Q: What is the target?

A: A DUF4325 domain-containing protein from the Bacteroidota/Chlorobiota group, or possibly one domain of it. The binder is a nanobody, and its site spans helices, strands and loops.

Q: Here are the starting sequences, each numbered sequentially rather than by an antibody scheme.

Target: MLKLIEKYNTTHLSTRTHAKQVFDDLMSLEPSKQVLDFTGIEFSSRSFMVQLYAMLASQHSQARFSNMNDQVEQMYRLALNAYNKPAAFQVSVDIGNAPRVMVLS

Binder: QVQLVESGGGLVQAGDSLTLSCAASGRLLFVYYLGWFRQHPGKEREFVASISYVSEKTYYADSVKGRFTISRDDVKNMVYLQMNSLKPEDTAVYYCAASTRSASPYDPEGYAYWGQGTQVTVSS

Modelled complex:
């Protein structure tokens, strides 16, 4: 189990860089012990949670989250929803011949 | 991609206690709620209790509030339903379920993954 407040001595999780540190530290644990404990964490930014969730989900991680307060849980739900949305833009433009699929940057 | 296996059902007498267990495995990162539903003979599944997977928030049907307690073990990926003061009307097949969407914790249609069910029978 990785106890975030004890490991990082902060109540606020706000950067993509910090999310990558949390990911690396969590992955260093045995899979059966890969639990992130949010006890005492008061705040997560959207960018922190979106980054952390995406890294875990893309690796098919068995990691689990626990003890989130309301604010942190809202960011978790946003991250889950963002990850599960279709990533591709599909724009069918009828320019006389065939539709084109455009990817916007 | 979420697997749920219930255990702990059985035959008990009115007033007894019983603990149901649900072993969860698979892609738990995608889970919003883990919950218990029950199905009386000839009826549709009804909500019993749920817990937010990532927080401590719990939700109960009015009919079980104060008698049943949902809890979890994060390390073992277990969800428990402690059932106290059991009544004959609690007789049902109990199902563990997982929601992977931001939906109501009360609505069985919001739960995409279901266990096989465990029978609880409460005699007079």
């Amino acid at each position: 189990m990785l106890k975030l407040i004890e490991k990082y001595n902060t109540t606020h999780l706000s950067t993509r860089t910090h999310a990558k540190q949390v990911f690396d530290d969590l992955m260093s644990l045995e899979p059966s012990k890969q639990v992130l404990d949010f006890t005492g964490i008061e705040f997560s930014s959207r960018s922190f949670m979106v980054q952390l969730y995406a890294m875990l989900a893309s690796q098919h991680s068995q990691a689990r989250f626990s003890n989130m307060n309301d604010q942190v849980e809202q960011m978790y739900r946003l991250a889950l929803n963002a990850y599960n949305k279709p990533a591709a833009f599909q724009v069918s433009v009828d320019i006389g011949n065939a539709p084109r699929v455009m990817v916007l940057s | 991609q979420v697997q749920l296996v219930e255990s702990g059902g059985g035959l008990v007498q009115a007033g007894d206690s019983l603990t149901l267990s649900c072993a969860a495995s698979g892609r738990l990162l995608f889970v919003y709620y883990l919950g218990w539903f029950r199905q009386h003979p000839g009826k549709e599944r009804e909500f019993v209790a749920s817990i937010s997977y990532v927080s401590e928030k719990t939700y109960y049907a009015d009919s079980v509030k104060g008698r049943f307690t949902i809890s979890r073990d994060d390390v073992k990926n277990m969800v428990y339903l402690q059932m106290n003061s059991l009544k004959p009307e609690d007789t049902a097949v109990y199902y563990c379920a997982a929601s992977t969407r931001s939906a109501s914790p009360y609505d069985p249609e919001g739960y995409a993954y279901w266990g096989q069910g465990t029978q609880v029978t409460v005699s007079s």

How do they meet?

A: Binder CDR1 lies against target Y53, L56, F65, Y76 and L80, CDR2 reaches target N67 to E73, and the framework meets target R64 and S66. Every structure and binding effect here is computed, not measured. Each variant swaps binder residues in the reference, the best design so far.

Q: What about F to N at position 30 with S to A at 102?

A: F30 in CDR1 packs on target N84, while S102 in CDR3 grazes target R77. The variant ranks lower, with no reliable pose. Neither swap can be blamed separately.

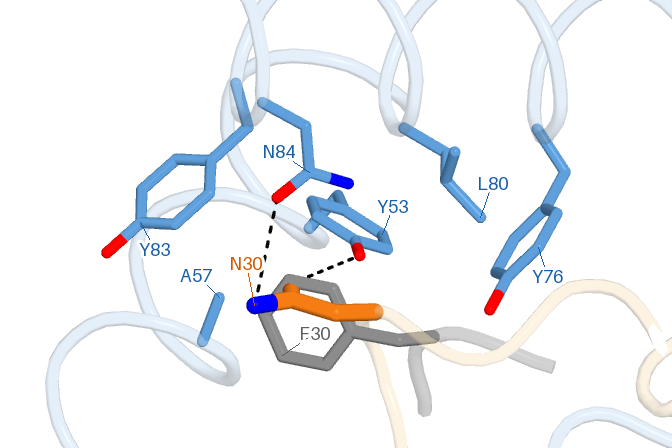
F to N at 30 near target Y53, L80 and N84, with the old side chain gray, the new orange and target residues blue. These views use one predicted model apiece and draw its polar contacts as dashes; the description keeps to bonds found in a majority of the models.

Q: And G to A at position 26 with Y to K at 32, both in CDR1?

A: G26 brushes target Q62; Y32 packs on target Y76, R77 and L80 and hydrogen-bonds to N81. This pair underperforms in silico, and its placement is uncertain. Lysine may fit poorly, lacking the ring and bringing positive charge near target R77.

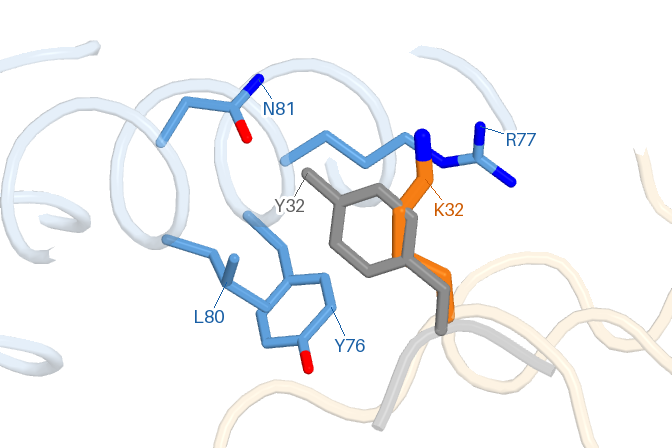
Y to K at 32, overlaid on the reference pose, near target Y76, R77, L80 and N81.

Q: In CDR2, what about Y to N at position 53 with E to D at 56?

A: Binder Y53 packs on target R64, and E56 skims target N67. The variant ranks far higher and becomes the reference. N53 hydrogen-bonds to target R64, while D56 makes no steady contact and a few contacts elsewhere disappear. A small polar group may suit that arginine, but the swaps share the credit.

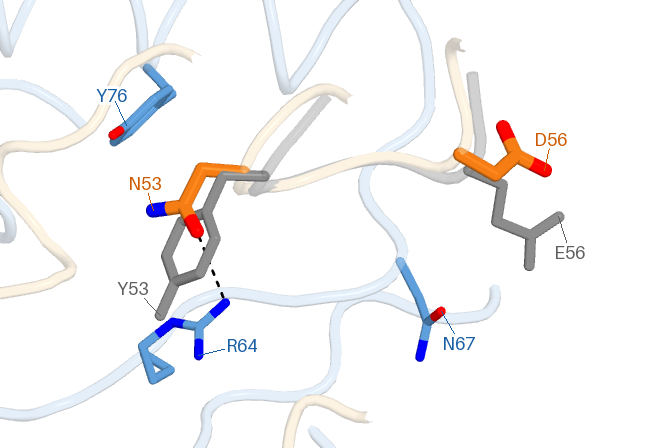
Y to N at 53 and E to D at 56, with target R64, N67 and Y76.

Q: What does L to R at position 28 do?

A: L28 in CDR1 rests on target R64. Arginine outperforms it in silico and is carried forward. R28 packs on the same residue; binder L29 gains target S61 and D74 gains a backbone hydrogen bond to target R64, while some other packing is lost. The contacts offer no clear explanation.

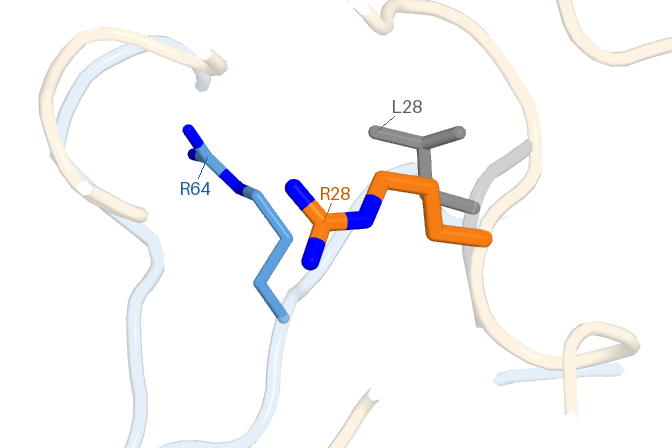
L to R at 28, beside target R64.

Q: How about V to I at position 31 with N to G at 53?

A: V31 makes a backbone hydrogen bond to target Y76, and N53 now lightly touches target F65 and Y76. The result ranks far lower, without a dependable pose. Isoleucine might crowd CDR1, or glycine might loosen CDR2.

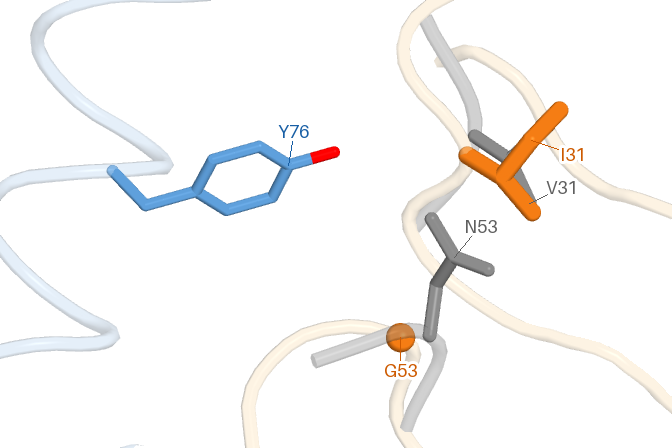
V to I at 31 and N to G at 53, overlaid on the reference pose, with target Y76.

Q: And F to G at position 30 with V to I at 31?

A: F30 packs on target Y83 and N84, next to V31's bond to target Y76. This variant underperforms badly in silico and has no trustworthy placement. I31 is suspect, appearing in both this and the previous variant, but it is not isolated.

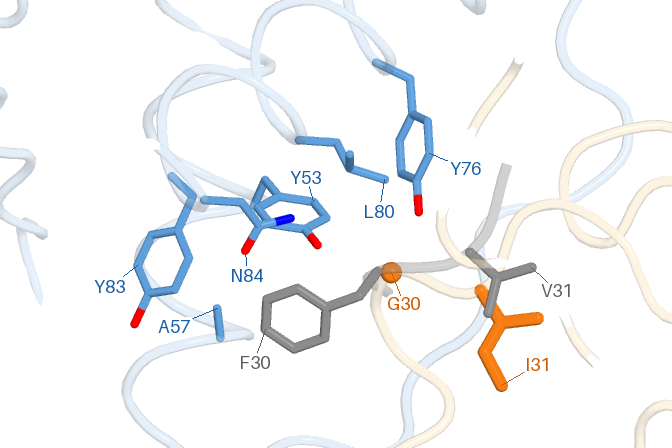
F to G at 30 and V to I at 31, near target Y76, Y83 and N84.

Q: What about L to G at position 29 with S to Y at 52?

A: L29 packs among target Y53, L56, S61 and F65, with backbone hydrogen bonds to target Y53 and Y76. S52 hydrogen-bonds to target E73. Together the swaps rank far lower, leaving the pose unresolved. Glycine would empty a largely hydrophobic pocket, and tyrosine may be too big for serine's place.

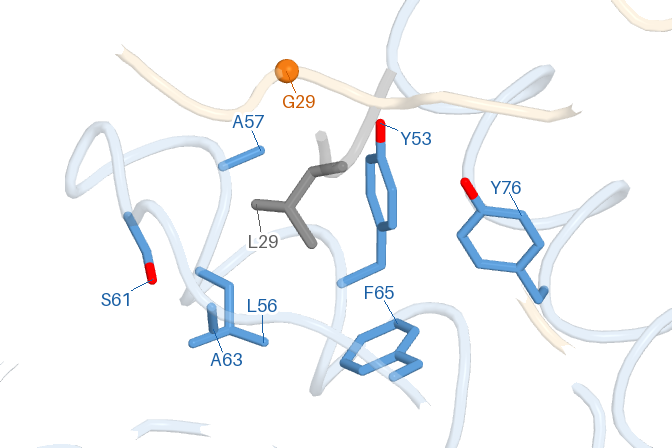
L to G at 29, overlaid on the reference pose, among target Y53, L56, F65 and Y76.

Q: And V to I at position 54 with S to K at 55?

A: V54 packs on target F65, M68, E73 and Y76 and pairs backbone to backbone with N67 and M68. S55 hydrogen-bonds to target E73. The ranking is far lower, and no reliable pose emerges. Lysine complements the nearby acids in charge, so added bulk at either position is a plausible cause.

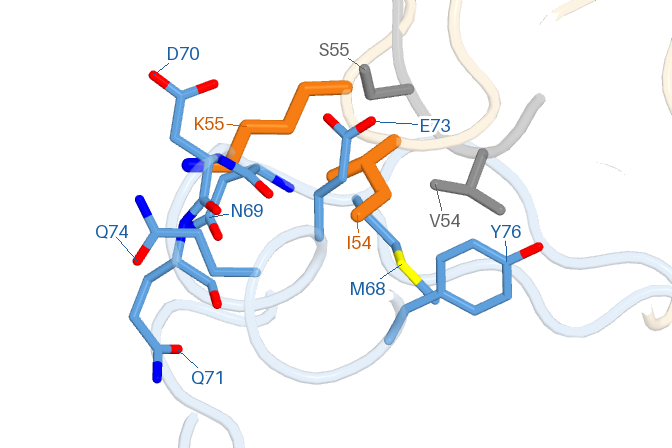
V to I at 54 and S to K at 55, overlaid on the reference pose, near target M68, E73 and Y76.

Q: What about L to Q at position 29 alone?

A: Leucine fills the pocket by target Y53, L56 and F65. Glutamine underperforms it by a wide margin in silico, with no settled pose. Burying a polar amide there is probably costly.

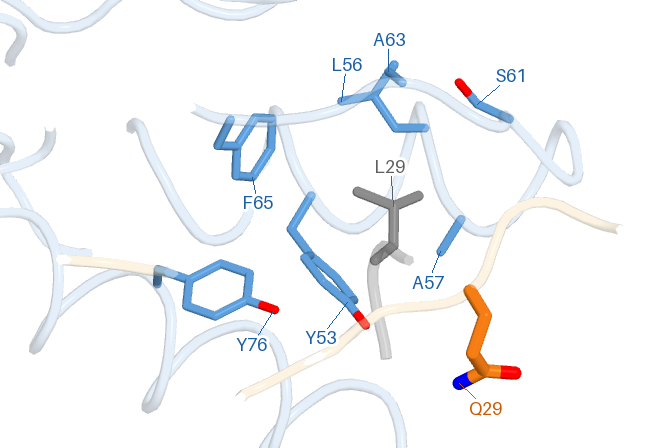
L to Q at 29, overlaid on the reference pose, among target Y53, L56 and F65.

Q: And Y to F at position 32 with S to Y at 55?

A: Y32 packs on target R77 and L80 and hydrogen-bonds to N81; S55 bonds to target E73. This combination ranks far lower and cannot be placed reliably. Phenylalanine lacks the hydroxyl, and a ring at 55 may crowd the target; either could matter.

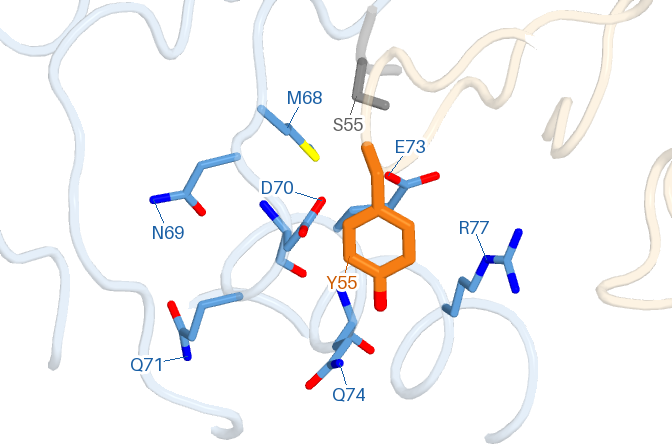
S to Y at 55, overlaid on the reference pose, near target D70, E73 and R77.

Q: What happens with R to N at position 27?

A: R27 in CDR1 packs on target H60 and hydrogen-bonds to it and to the backbone of A57. The swap ranks higher, giving a new reference. N27 only grazes target S61 and Q62, and binder F30 stops packing on target N84. These lost contacts do not explain the gain.

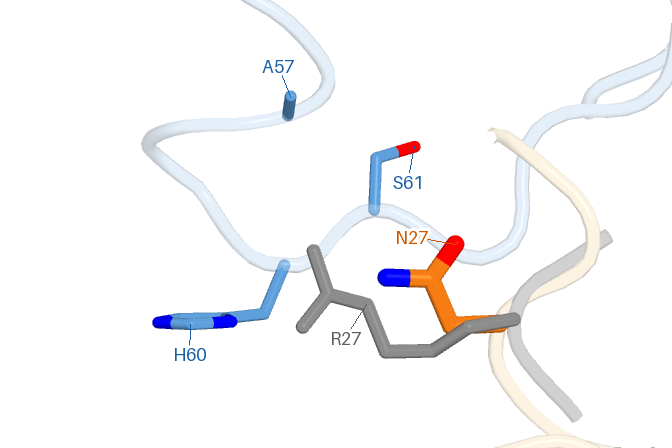
R to N at 27, near target A57, H60 and S61.

Q: And F to N at position 30 by itself?

A: F30 now just brushes target Y53, L80 and N84. The variant ranks about level, so the reference stays. N30 brushes the same residues; binder N77 gains contact with target R64, while V31 loses its bond to target Y76. The ring seems dispensable here, though the earlier pairing with A102 had a different background.

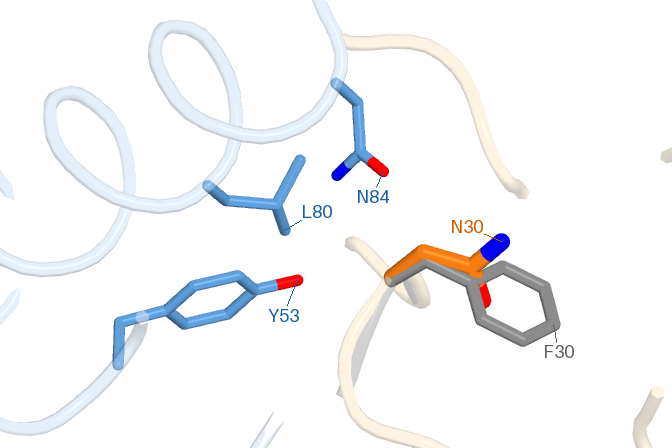
F to N at 30, near target Y53, L80 and N84.

Q: What about V to L's neighbour in shape, that is, L to V at position 29?

A: L29 packs on target Y53, L56, A57, S61 and F65. Valine ranks far lower, with an uncertain pose. It is hydrophobic but shorter and branched near the backbone, suggesting that shape matters too.

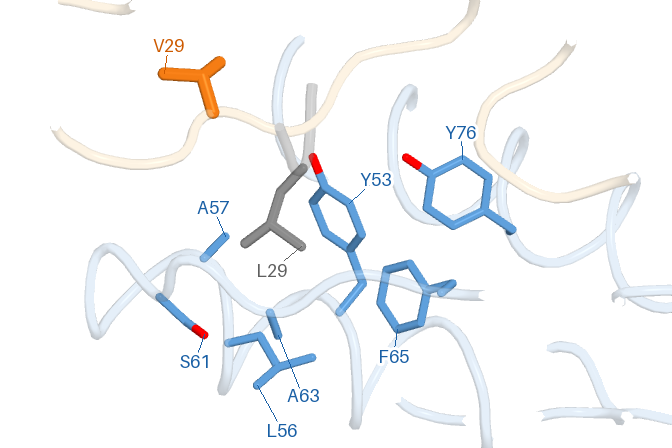
L to V at 29, overlaid on the reference pose, among target Y53, L56, A57 and F65.

Q: And L to P at position 29?

A: Besides its packing, L29 makes backbone hydrogen bonds to target Y53 and Y76. Proline underperforms heavily in silico, yielding no dependable pose. It has neither leucine's reach nor a backbone NH, so it may disturb both roles.

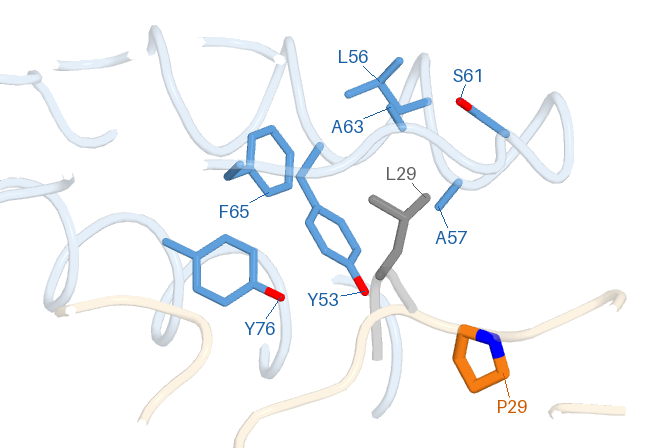
L to P at 29, overlaid on the reference pose, near target Y53, F65 and Y76.

Q: How about F to Y at position 30 with V to M at 54?

A: F30 skims target Y53, L80 and N84; V54 packs on target F65, M68, E73 and Y76. The pair ranks lower. Y30 keeps the light contacts, and M54 keeps the backbone pairing but loses target F65. Binder V31 and D74 lose hydrogen bonds, while N77 gains packing. Compact valine may fit better, though Y30 could contribute.

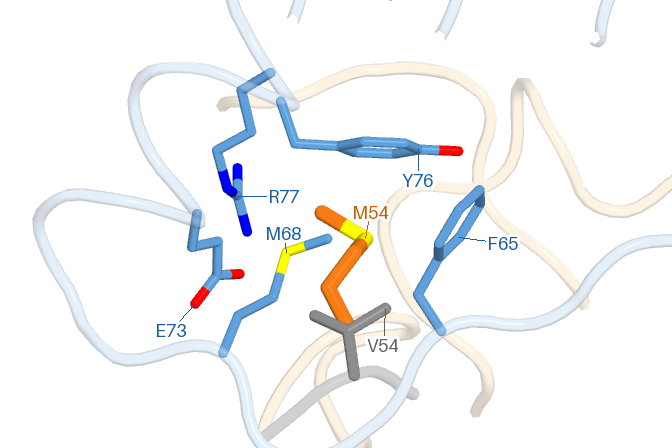
V to M at 54, among target F65, M68, E73 and Y76.

Q: And L to Q at position 29 on the current reference?

A: L29 still occupies its pocket, including target A57. Once again glutamine ranks far lower, with no reliable pose, consistent with a need for a well-fitting nonpolar side chain.

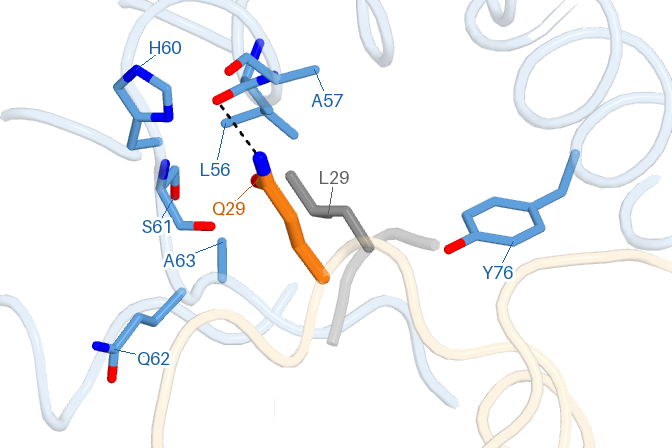
L to Q at 29, overlaid on the reference pose, near target L56, A57 and Y76.

Q: Which design is best overall?

A: The one carrying N27, R28, N53 and D56. It ranks far higher than the start, and its predicted interface is confident.

Its sequence: QVQLVESGGGLVQAGDSLTLSCAASGNRLFVYYLGWFRQHPGKEREFVASISNVSDKTYYADSVKGRFTISRDDVKNMVYLQMNSLKPEDTAVYYCAASTRSASPYDPEGYAYWGQGTQVTVSS

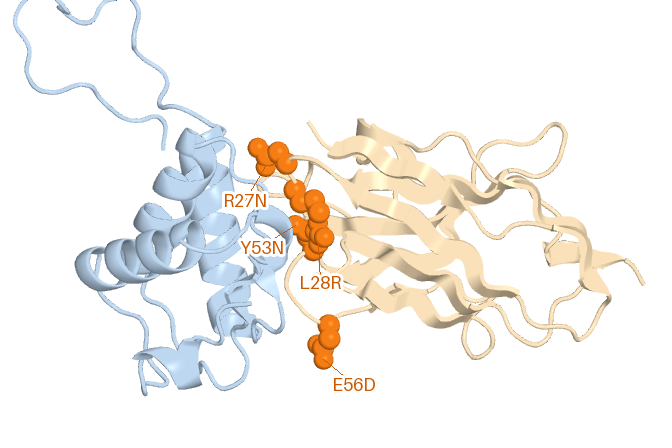
The final complex, with the target pale blue, the binder pale orange and changed side chains as orange spheres.

Q: What does this target want from a binder?

A: The predictions most clearly favor leucine at binder position 29, against target Y53, L56 and F65; polar, shorter or proline replacements are best avoided.

With less certainty, since these were swapped only in pairs, they favor V31 beside target Y76, tyrosine at 32 for target R77, L80 and N81, compact valine at 54 near target M68, and small serines at 52 and 55 for target E73. Extra bulk in that part of CDR2 looks unfavorable. Binder Y33, K57, R72 and D74 add predicted polar contacts but are untested.

Around this core, the predictions favor asparagine at 27, arginine at 28 and N53 together with D56, while position 30 tolerates asparagine in the final background.